Q: The target is a bacterial DUF1795 domain-containing protein, with this sequence: MRSAPFLLGLALLAAPAGASEKTMPSSDPVSAAARFKGPAGWQRDAGSFGADAFVTFSSGTLRLRVQLLGGKGSRYATAKEFLASPEAKSGGKAAVGKTTTVGRRKFKVYERTSEAPTGAPGAMGPGSSDTVDERFAVVPAGKTFFVLSYSRRNEVPAEAPLDLGVWTKFLASFQPR

The starting minibinder is: MNWLNITEEELKKALRAYLKKNGLSADDPKSYETFYNYLQDQIEPEEMRAVREKLKRLAKRLQ

A model of the two together, with the target as the first chain:
């Protein structure tokens, strides 16, 4: 057990900054606001766009994402605004699905299928389909909220159903701080 | 089109097509983030990082 000389507990206040930009809570707003585990071997990208922040895990055509939104300066001040937006809809209507468990709480899952971006590379590969299947959940956190999403770009017209094991495991790991 | 080496003019064209299809305004800074978020499921992480910076520049100049 690493309890005696464990610097992590003390390091939140005084430890050396930045073992890696992706592991420092203060340098990555999403990780500062929530605990979660990405799948082993997936590529991690963290960043921001204006007041909004995100962490994305990628493997091939799969994406598992955490967005931190809400409050002043966010592209959506509230979860209600997000859910009403074109970003949350599929083909002009909101996706509605079943409930799922995030950490120890249940939330509605929204589902959508969308078309590939205009002019996107790979859109016309052998037997490819220019669609993306996505599911997402919205988790409130005070004045902010998280959008947790799992998606696959379909490279063939009749792809197998999306494997939800990765999604379920990720959601179980997710805990707002 | 190669998203890693996409020119700003090519990116602006793709953005305009997306905004038109979805009824979004180029005068709204949210539109650029929305397009960025839409692309994330389609392209490689290195391509997304390159596109993110070019979109941020476009958002500044067009506002």
């Amino acid at each position: 057990m690493r309890s005696a000389p464990f610097l992590l507990g003390l390091a939140l206040l005084a430890a050396p900054a930045g073992a890696s930009e992706k592991t420092m809570p203060s340098s990555d707003p999403v990780s500062a606001a929530a605990r979660f585990k990405g799948p082993a071997g997936w590529q991690r990208d963290a960043g921001s766009f204006g007041a909004d922040a995100f962490v994305t895990f990628s493997s091939g055509t799969l994406r598992l994402r955490v967005q931190l939104l809400g409050g002043k300066g966010s592209r959506y001040a509230t979860a209600k605004e997000f859910l009403a937006s074109p970003e949350a809809k599929s083909g002009g209507k909101a996706a509605v699905g079943k409930t799922t468990t995030v950490g120890r709480r249940k939330f509605k899952v929204y589902e959508r299928t969308s078309e590939a971006p205009t002019g996107a590379p790979g859109a016309m590969g052998p037997g490819s389909s220019d669609t993306v299947d996505e599911r997402f959940a919205v988790v409130p956190a005070g004045k902010t909220f998280f959008v947790l999403s799992y998606s696959r770009r379909n490279e063939v017209p009749a792809e197998a159903p999306l494997d939800l094991g990765v999604w379920t495991k990720f959601l179980a790991s997710f805990q707002p701080r | 089109m190669n998203w890693l080496n996409i020119t700003e003019e090519e990116l602006k064209k793709a953005l305009r097509a997306y905004l038109k299809k979805n009824g979004l305004s180029a005068d709204d800074p949210k539109s650029y983030e929305t397009f960025y978020n839409y692309l994330q499921d389609q392209i490689e992480p290195e391509e997304m990082r390159a596109v993110r910076e070019k979109l941020k520049r476009l958002a500044k100049r067009l506002q």

A: Every structure and every effect on binding here is a computed prediction rather than a measurement.

Q: Binder K30, in helix 2, lies against target R75 and hydrogen-bonds to its backbone. Is binding predicted to be worse after K30→Y than with the starting design?

A: Yes, far worse, and the variant has no reliable pose. A rigid ring probably cannot reach that backbone as the flexible lysine does. The starting design remains the reference, meaning the best so far.

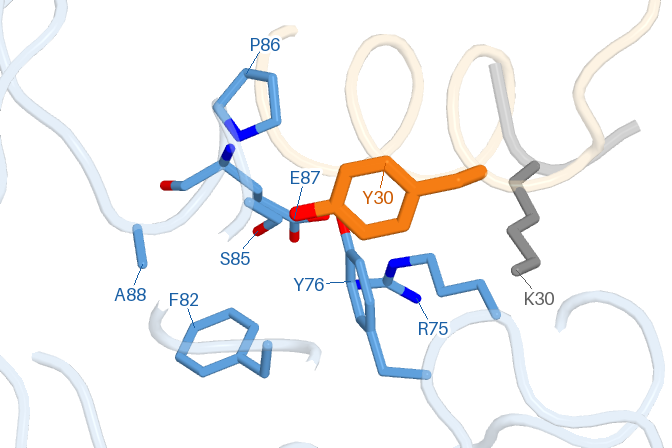
K30→Y overlaid on the reference pose near target R75, P86 and E87, with the old side chain gray, the new one orange and target residues blue. In every panel, a dashed line is a polar contact in that particular model; only those that persist from model to model count as bonds in the text.

Q: Binder Y36, in helix 2, rests on target F49 and F54. True or false: Y36→F changes predicted binding very little.

A: False; it improves, and this variant becomes the reference. F36 keeps the same partners, although binder R52 loses its salt bridge to target D45. This greasy patch likely prefers a ring without a polar hydroxyl.

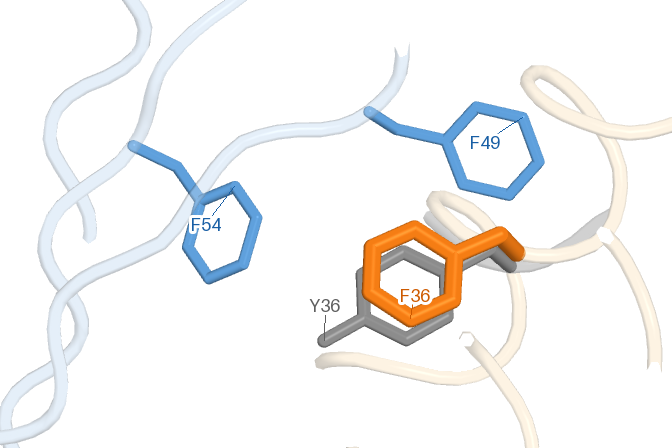
Y36→F beside target F49 and F54.

Q: Binder Y38, in helix 2, hydrogen-bonds to the backbone of target E115 and touches P117 and M124. How does predicted binding shift, if at all, with Y38→Q?

A: Sharply downward, leaving no trustworthy placement. Glutamine can form hydrogen bonds, but presumably lacks the broad face needed to cover proline and methionine.

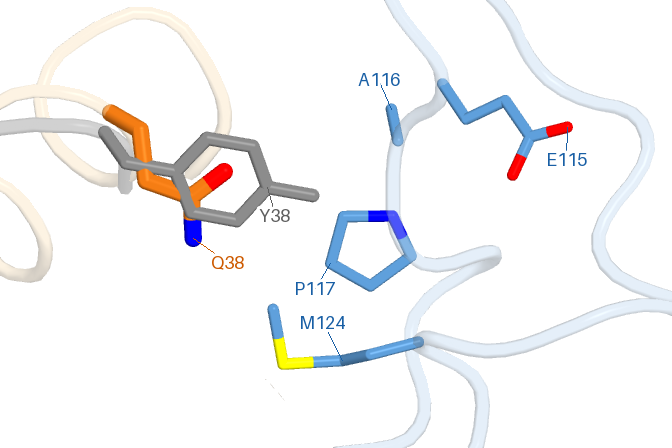
Y38→Q overlaid on the reference pose near target E115, P117 and M124.

Q: Binder L55, in helix 3, contacts target F49. Is the L55→E variant expected to bind worse than the reference?

A: Yes, much worse, and its position on the target is uncertain. Pressing a charged carboxylate against a phenyl ring probably costs hydration while sacrificing hydrophobic contact.

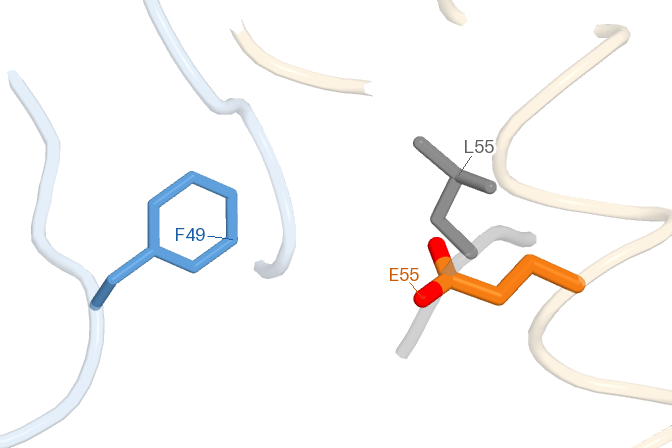
L55→E beside target F49.

Q: Binder F36 sits against target F49 and F54. True or false: F36→A makes little difference to computed binding.

A: False; it deteriorates severely, with no dependable pose. Alanine's methyl group would likely leave a gap where the ring meets both phenylalanines.

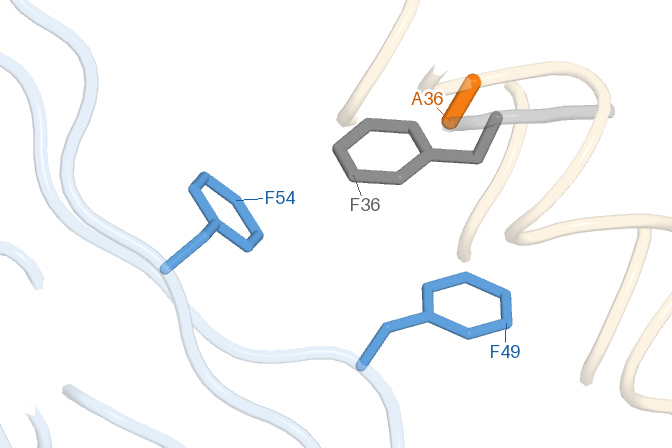
F36→A beside target F49 and F54.

Q: Binder P45, in helix 3, touches target Q43. Which way, if any, does P45→F move predicted binding?

A: Downward. F45 reaches target Q43 and D45, and salt bridges form from binder E44 to target R153 and from binder R52 to target D45. However, binder N37 loses its hydrogen bonds to target Q67 and E87. The bulky ring may nudge the binder out of its better fit.

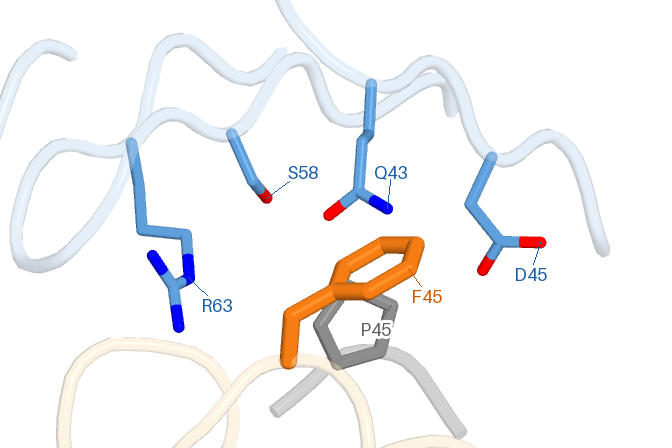
P45→F near target Q43, D45 and R63.

Q: Binder I6, in a loop, leans on target P121. Does I6→W give a worse predicted binder than the reference?

A: Yes, by a wide margin, and no convincing complex emerges. Tryptophan may be too large here, or may disturb the binder's own loop.

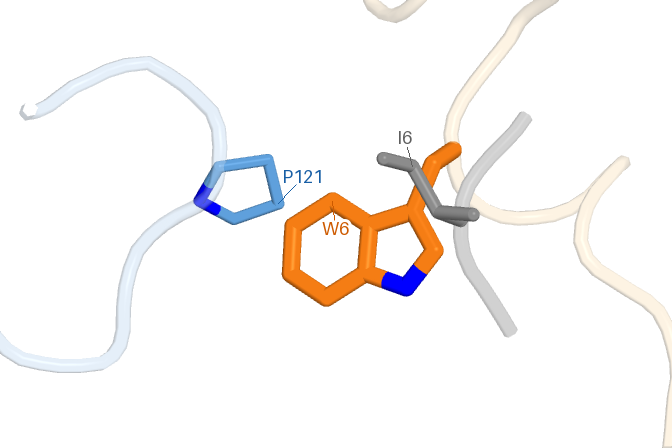
I6→W overlaid on the reference pose near target P121.

Q: Binder W3, also in a loop, lies against target P117 and P121. True or false: W3→F leaves modelled binding nearly unchanged.

A: False; it falls steeply, and the docking becomes unreliable. Prolines stack well on aromatic faces, and the smaller ring probably cannot span this pair as tryptophan does.

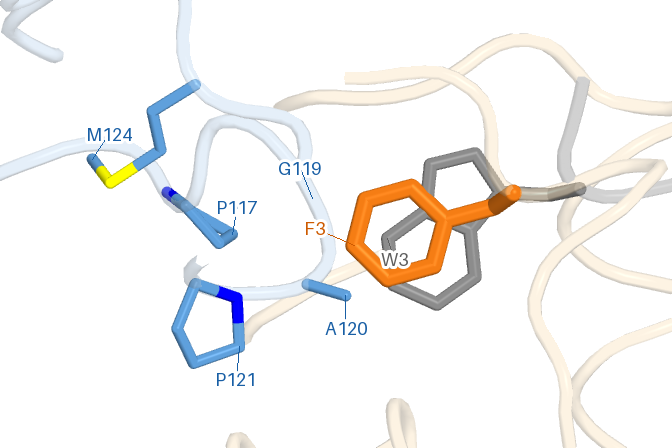
W3→F near target P117, P121 and M124.

Q: Returning to binder I6 and its contact with target P121, how does predicted binding respond to I6→L?

A: It drops heavily, with no settled pose. Leucine matches isoleucine in size, so bulk alone cannot explain both changes here. Isoleucine's particular branching may be what positions the loop.

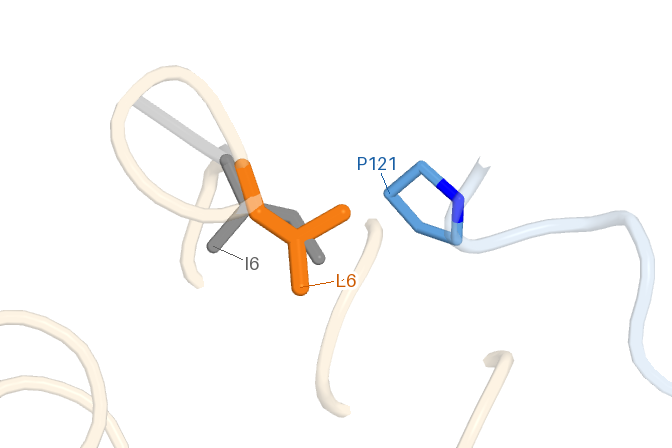
I6→L overlaid on the reference pose near target P121.

Q: Binder N37, in helix 2, hydrogen-bonds to target R65, Q67 and E87 and touches R75. Is binding expected to be worse after N37→D?

A: Yes, far worse, and the binder cannot be placed with confidence. Aspartate might seem suited to the arginines, but it cannot donate hydrogen bonds and would likely repel target E87.

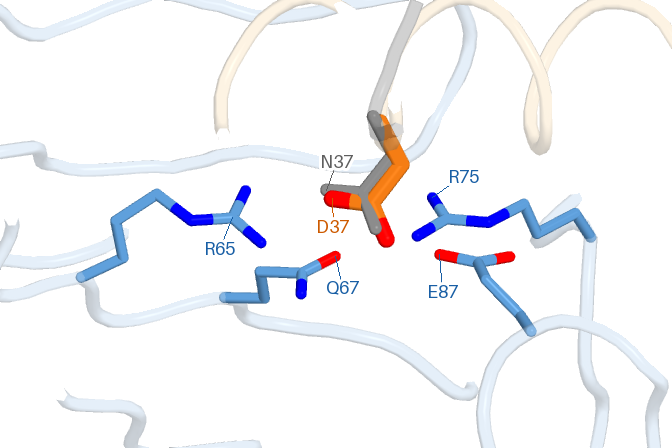
N37→D overlaid on the reference pose among target R65, Q67, R75 and E87.

Q: Back at binder P45, which meets target Q43, true or false: P45→Q has little effect on predicted binding.

A: False; it deteriorates greatly, without a credible pose. Since phenylalanine also does worse, proline's compact shape or its backbone restraint early in helix 3 may matter.

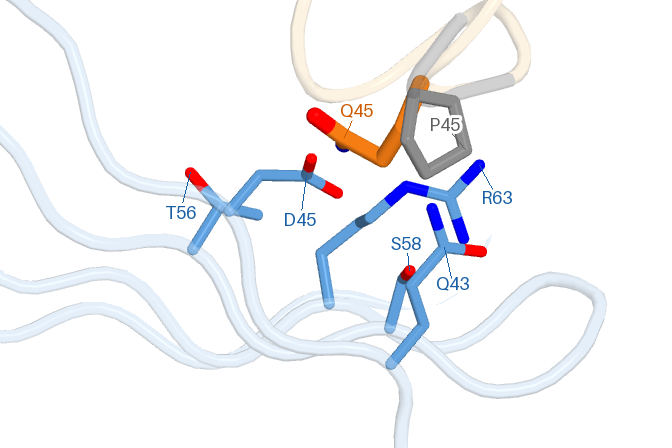
P45→Q near target Q43, D45 and R63.

Q: Binder A17, in helix 1, has no consistent contact with the target. Does computed binding shift with A17→K?

A: It shifts downward. K17 only grazes target M124, while binder K30 gains a salt bridge to target E81. These contacts do not explain the decline.

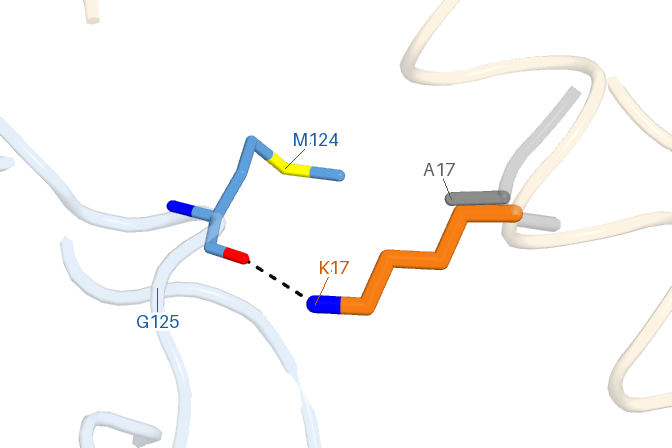
A17→K near target M124 and G125.

Q: Binder F35, in helix 2, rests against target M124. Is the F35→L variant a worse binder in the predictions?

A: Yes, considerably worse, with its pose left in doubt. Methionine often pairs well with aromatic rings, and leucine may give up that fit or loosen the binder's own packing.

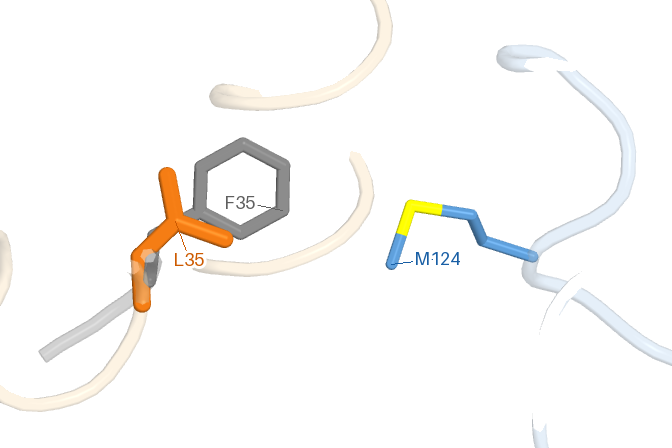
F35→L overlaid on the reference pose near target M124.

Q: Binder Q42, in helix 2, contacts target A116, P117 and V132, and its backbone hydrogen-bonds to R153. True or false: Q42→R hardly alters predicted binding.

A: False; it improves greatly, and this variant, which also carries F36, becomes the reference. R42 keeps those contacts and adds hydrogen bonds to target S114 and the backbone of E115. Binder Y32 also comes to rest on target F49. Arginine's long stem likely covers the nonpolar residues while its tip reaches acceptors that glutamine misses.

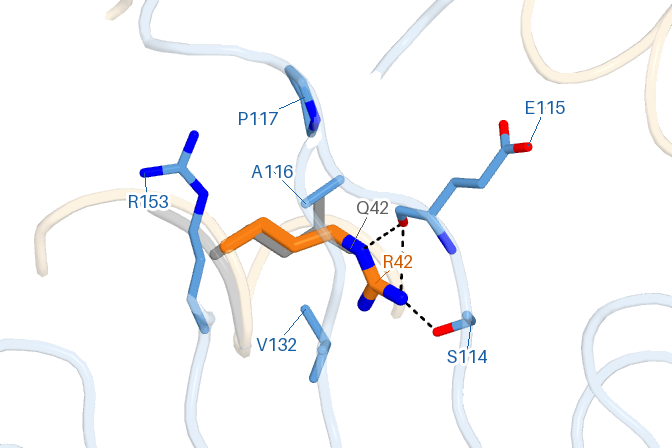
Q42→R among target S114, E115, A116, P117, V132 and R153.

Q: In this reference, binder Y38 still bonds to the backbone of target E115 and touches P117 and M124. How does predicted binding shift with Y38→Q now?

A: Downward, though less steeply than before. Q38 just brushes target P117 and loses the other contacts, while binder N37 and R52 gain contact with target R75 and F54, respectively. R42 may cushion the loss, but tyrosine remains preferred.

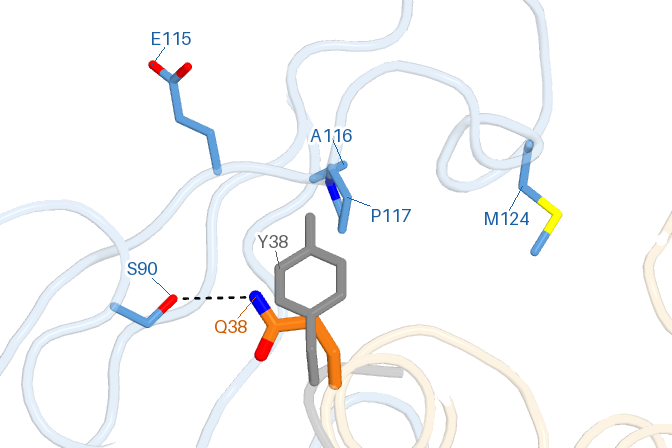
Y38→Q near target E115, P117 and M124.

Q: Binder N37 now hydrogen-bonds to target R65. Is the N37→S variant predicted to bind worse than the reference?

A: No, about the same, so N37 stays. S37 hydrogen-bonds to target R65, R75 and E87. Binder N22 gains contact with target P86, and binder R52 with F49, but binder Y32 leaves F49 and binder E33 no longer presses on D52 and R75. Unlike aspartate, serine is neutral and both donates and accepts hydrogen bonds, which probably suits these mixed charges.

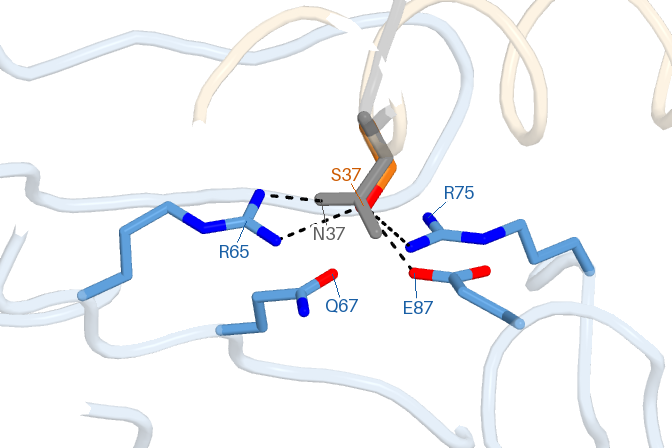
N37→S among target R65, Q67, R75 and E87.

Q: Binder F36 still lies on target F49 and F54. True or false: F36→L changes expected binding very little.

A: False; it deteriorates sharply, and no reliable pose is found. Alongside the results for alanine and tyrosine, this suggests that the patch needs a full aromatic ring, ideally without a hydroxyl.

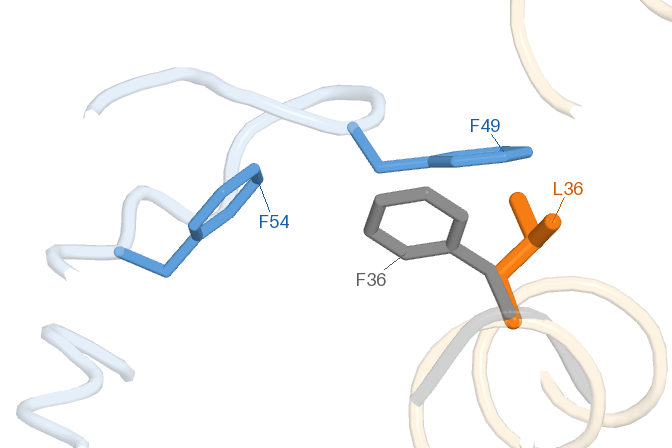
F36→L overlaid on the reference pose beside target F49 and F54.

Q: Binder K56, in helix 3, hydrogen-bonds to the backbone of target S48 and touches F49. How does predicted binding shift, if at all, with K56→Q?

A: Upward, making this variant the reference. Q56 keeps both interactions, and binder R52 settles against target F54. A neutral amide may be easier to shield from water beside F49, though the contacts alone do not establish the reason.

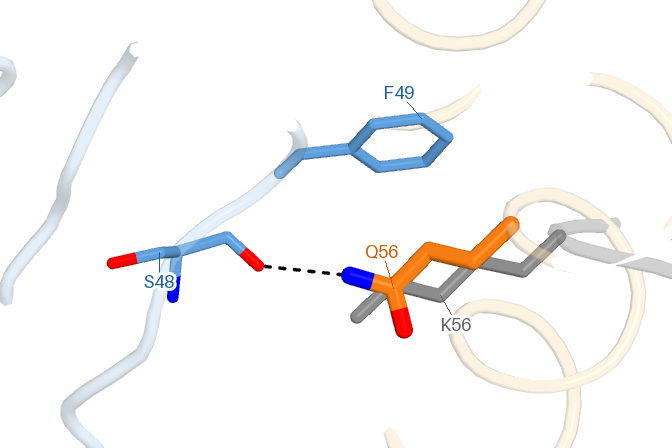
K56→Q beside target S48 and F49.

Q: Which design is best overall?

A: The one combining Y36→F, Q42→R and K56→Q. It is predicted to bind far better than the starting design, with a confidently modelled interface.

Its sequence is: MNWLNITEEELKKALRAYLKKNGLSADDPKSYETFFNYLQDRIEPEEMRAVREKLQRLAKRLQ

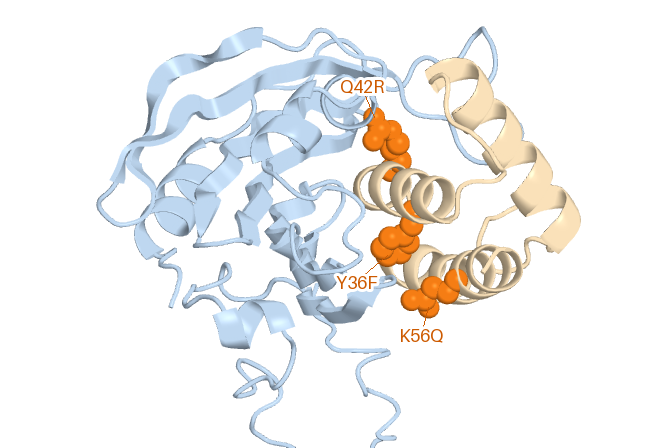
The final complex, with the target pale blue, the binder pale orange and the side chains that differ from the start as orange spheres.

Q: What does this target want from a binder?

A: The predictions favor nonpolar cover for target F49 and F54, supplied by phenylalanine at binder position 36 and leucine at 55. Nearby, glutamine at 56 does better than lysine while keeping the bond to the target S48 backbone.

Around target S114 to M124, they favor arginine at binder position 42, which combines packing with hydrogen bonding. The prolines and methionine in this stretch appear to need closely fitted partners: binder W3, I6, F35 and Y38.

Among target R65, Q67, R75 and E87, they favor a small, neutral hydrogen-bonding side chain at binder position 37, either asparagine or serine. Binder K30 against target R75 and binder P45 against target Q43 are also worth keeping. Binder E33, Q40, D41 and R49 make further polar contacts, but their importance is untested.

The predictions argue against acidic residues at binder positions 37 and 55, tyrosine at 30, lysine at 17 and smaller replacements for W3, F35, F36 or Y38. Even swaps that look conservative, such as I6→L and W3→F, are predicted to be costly.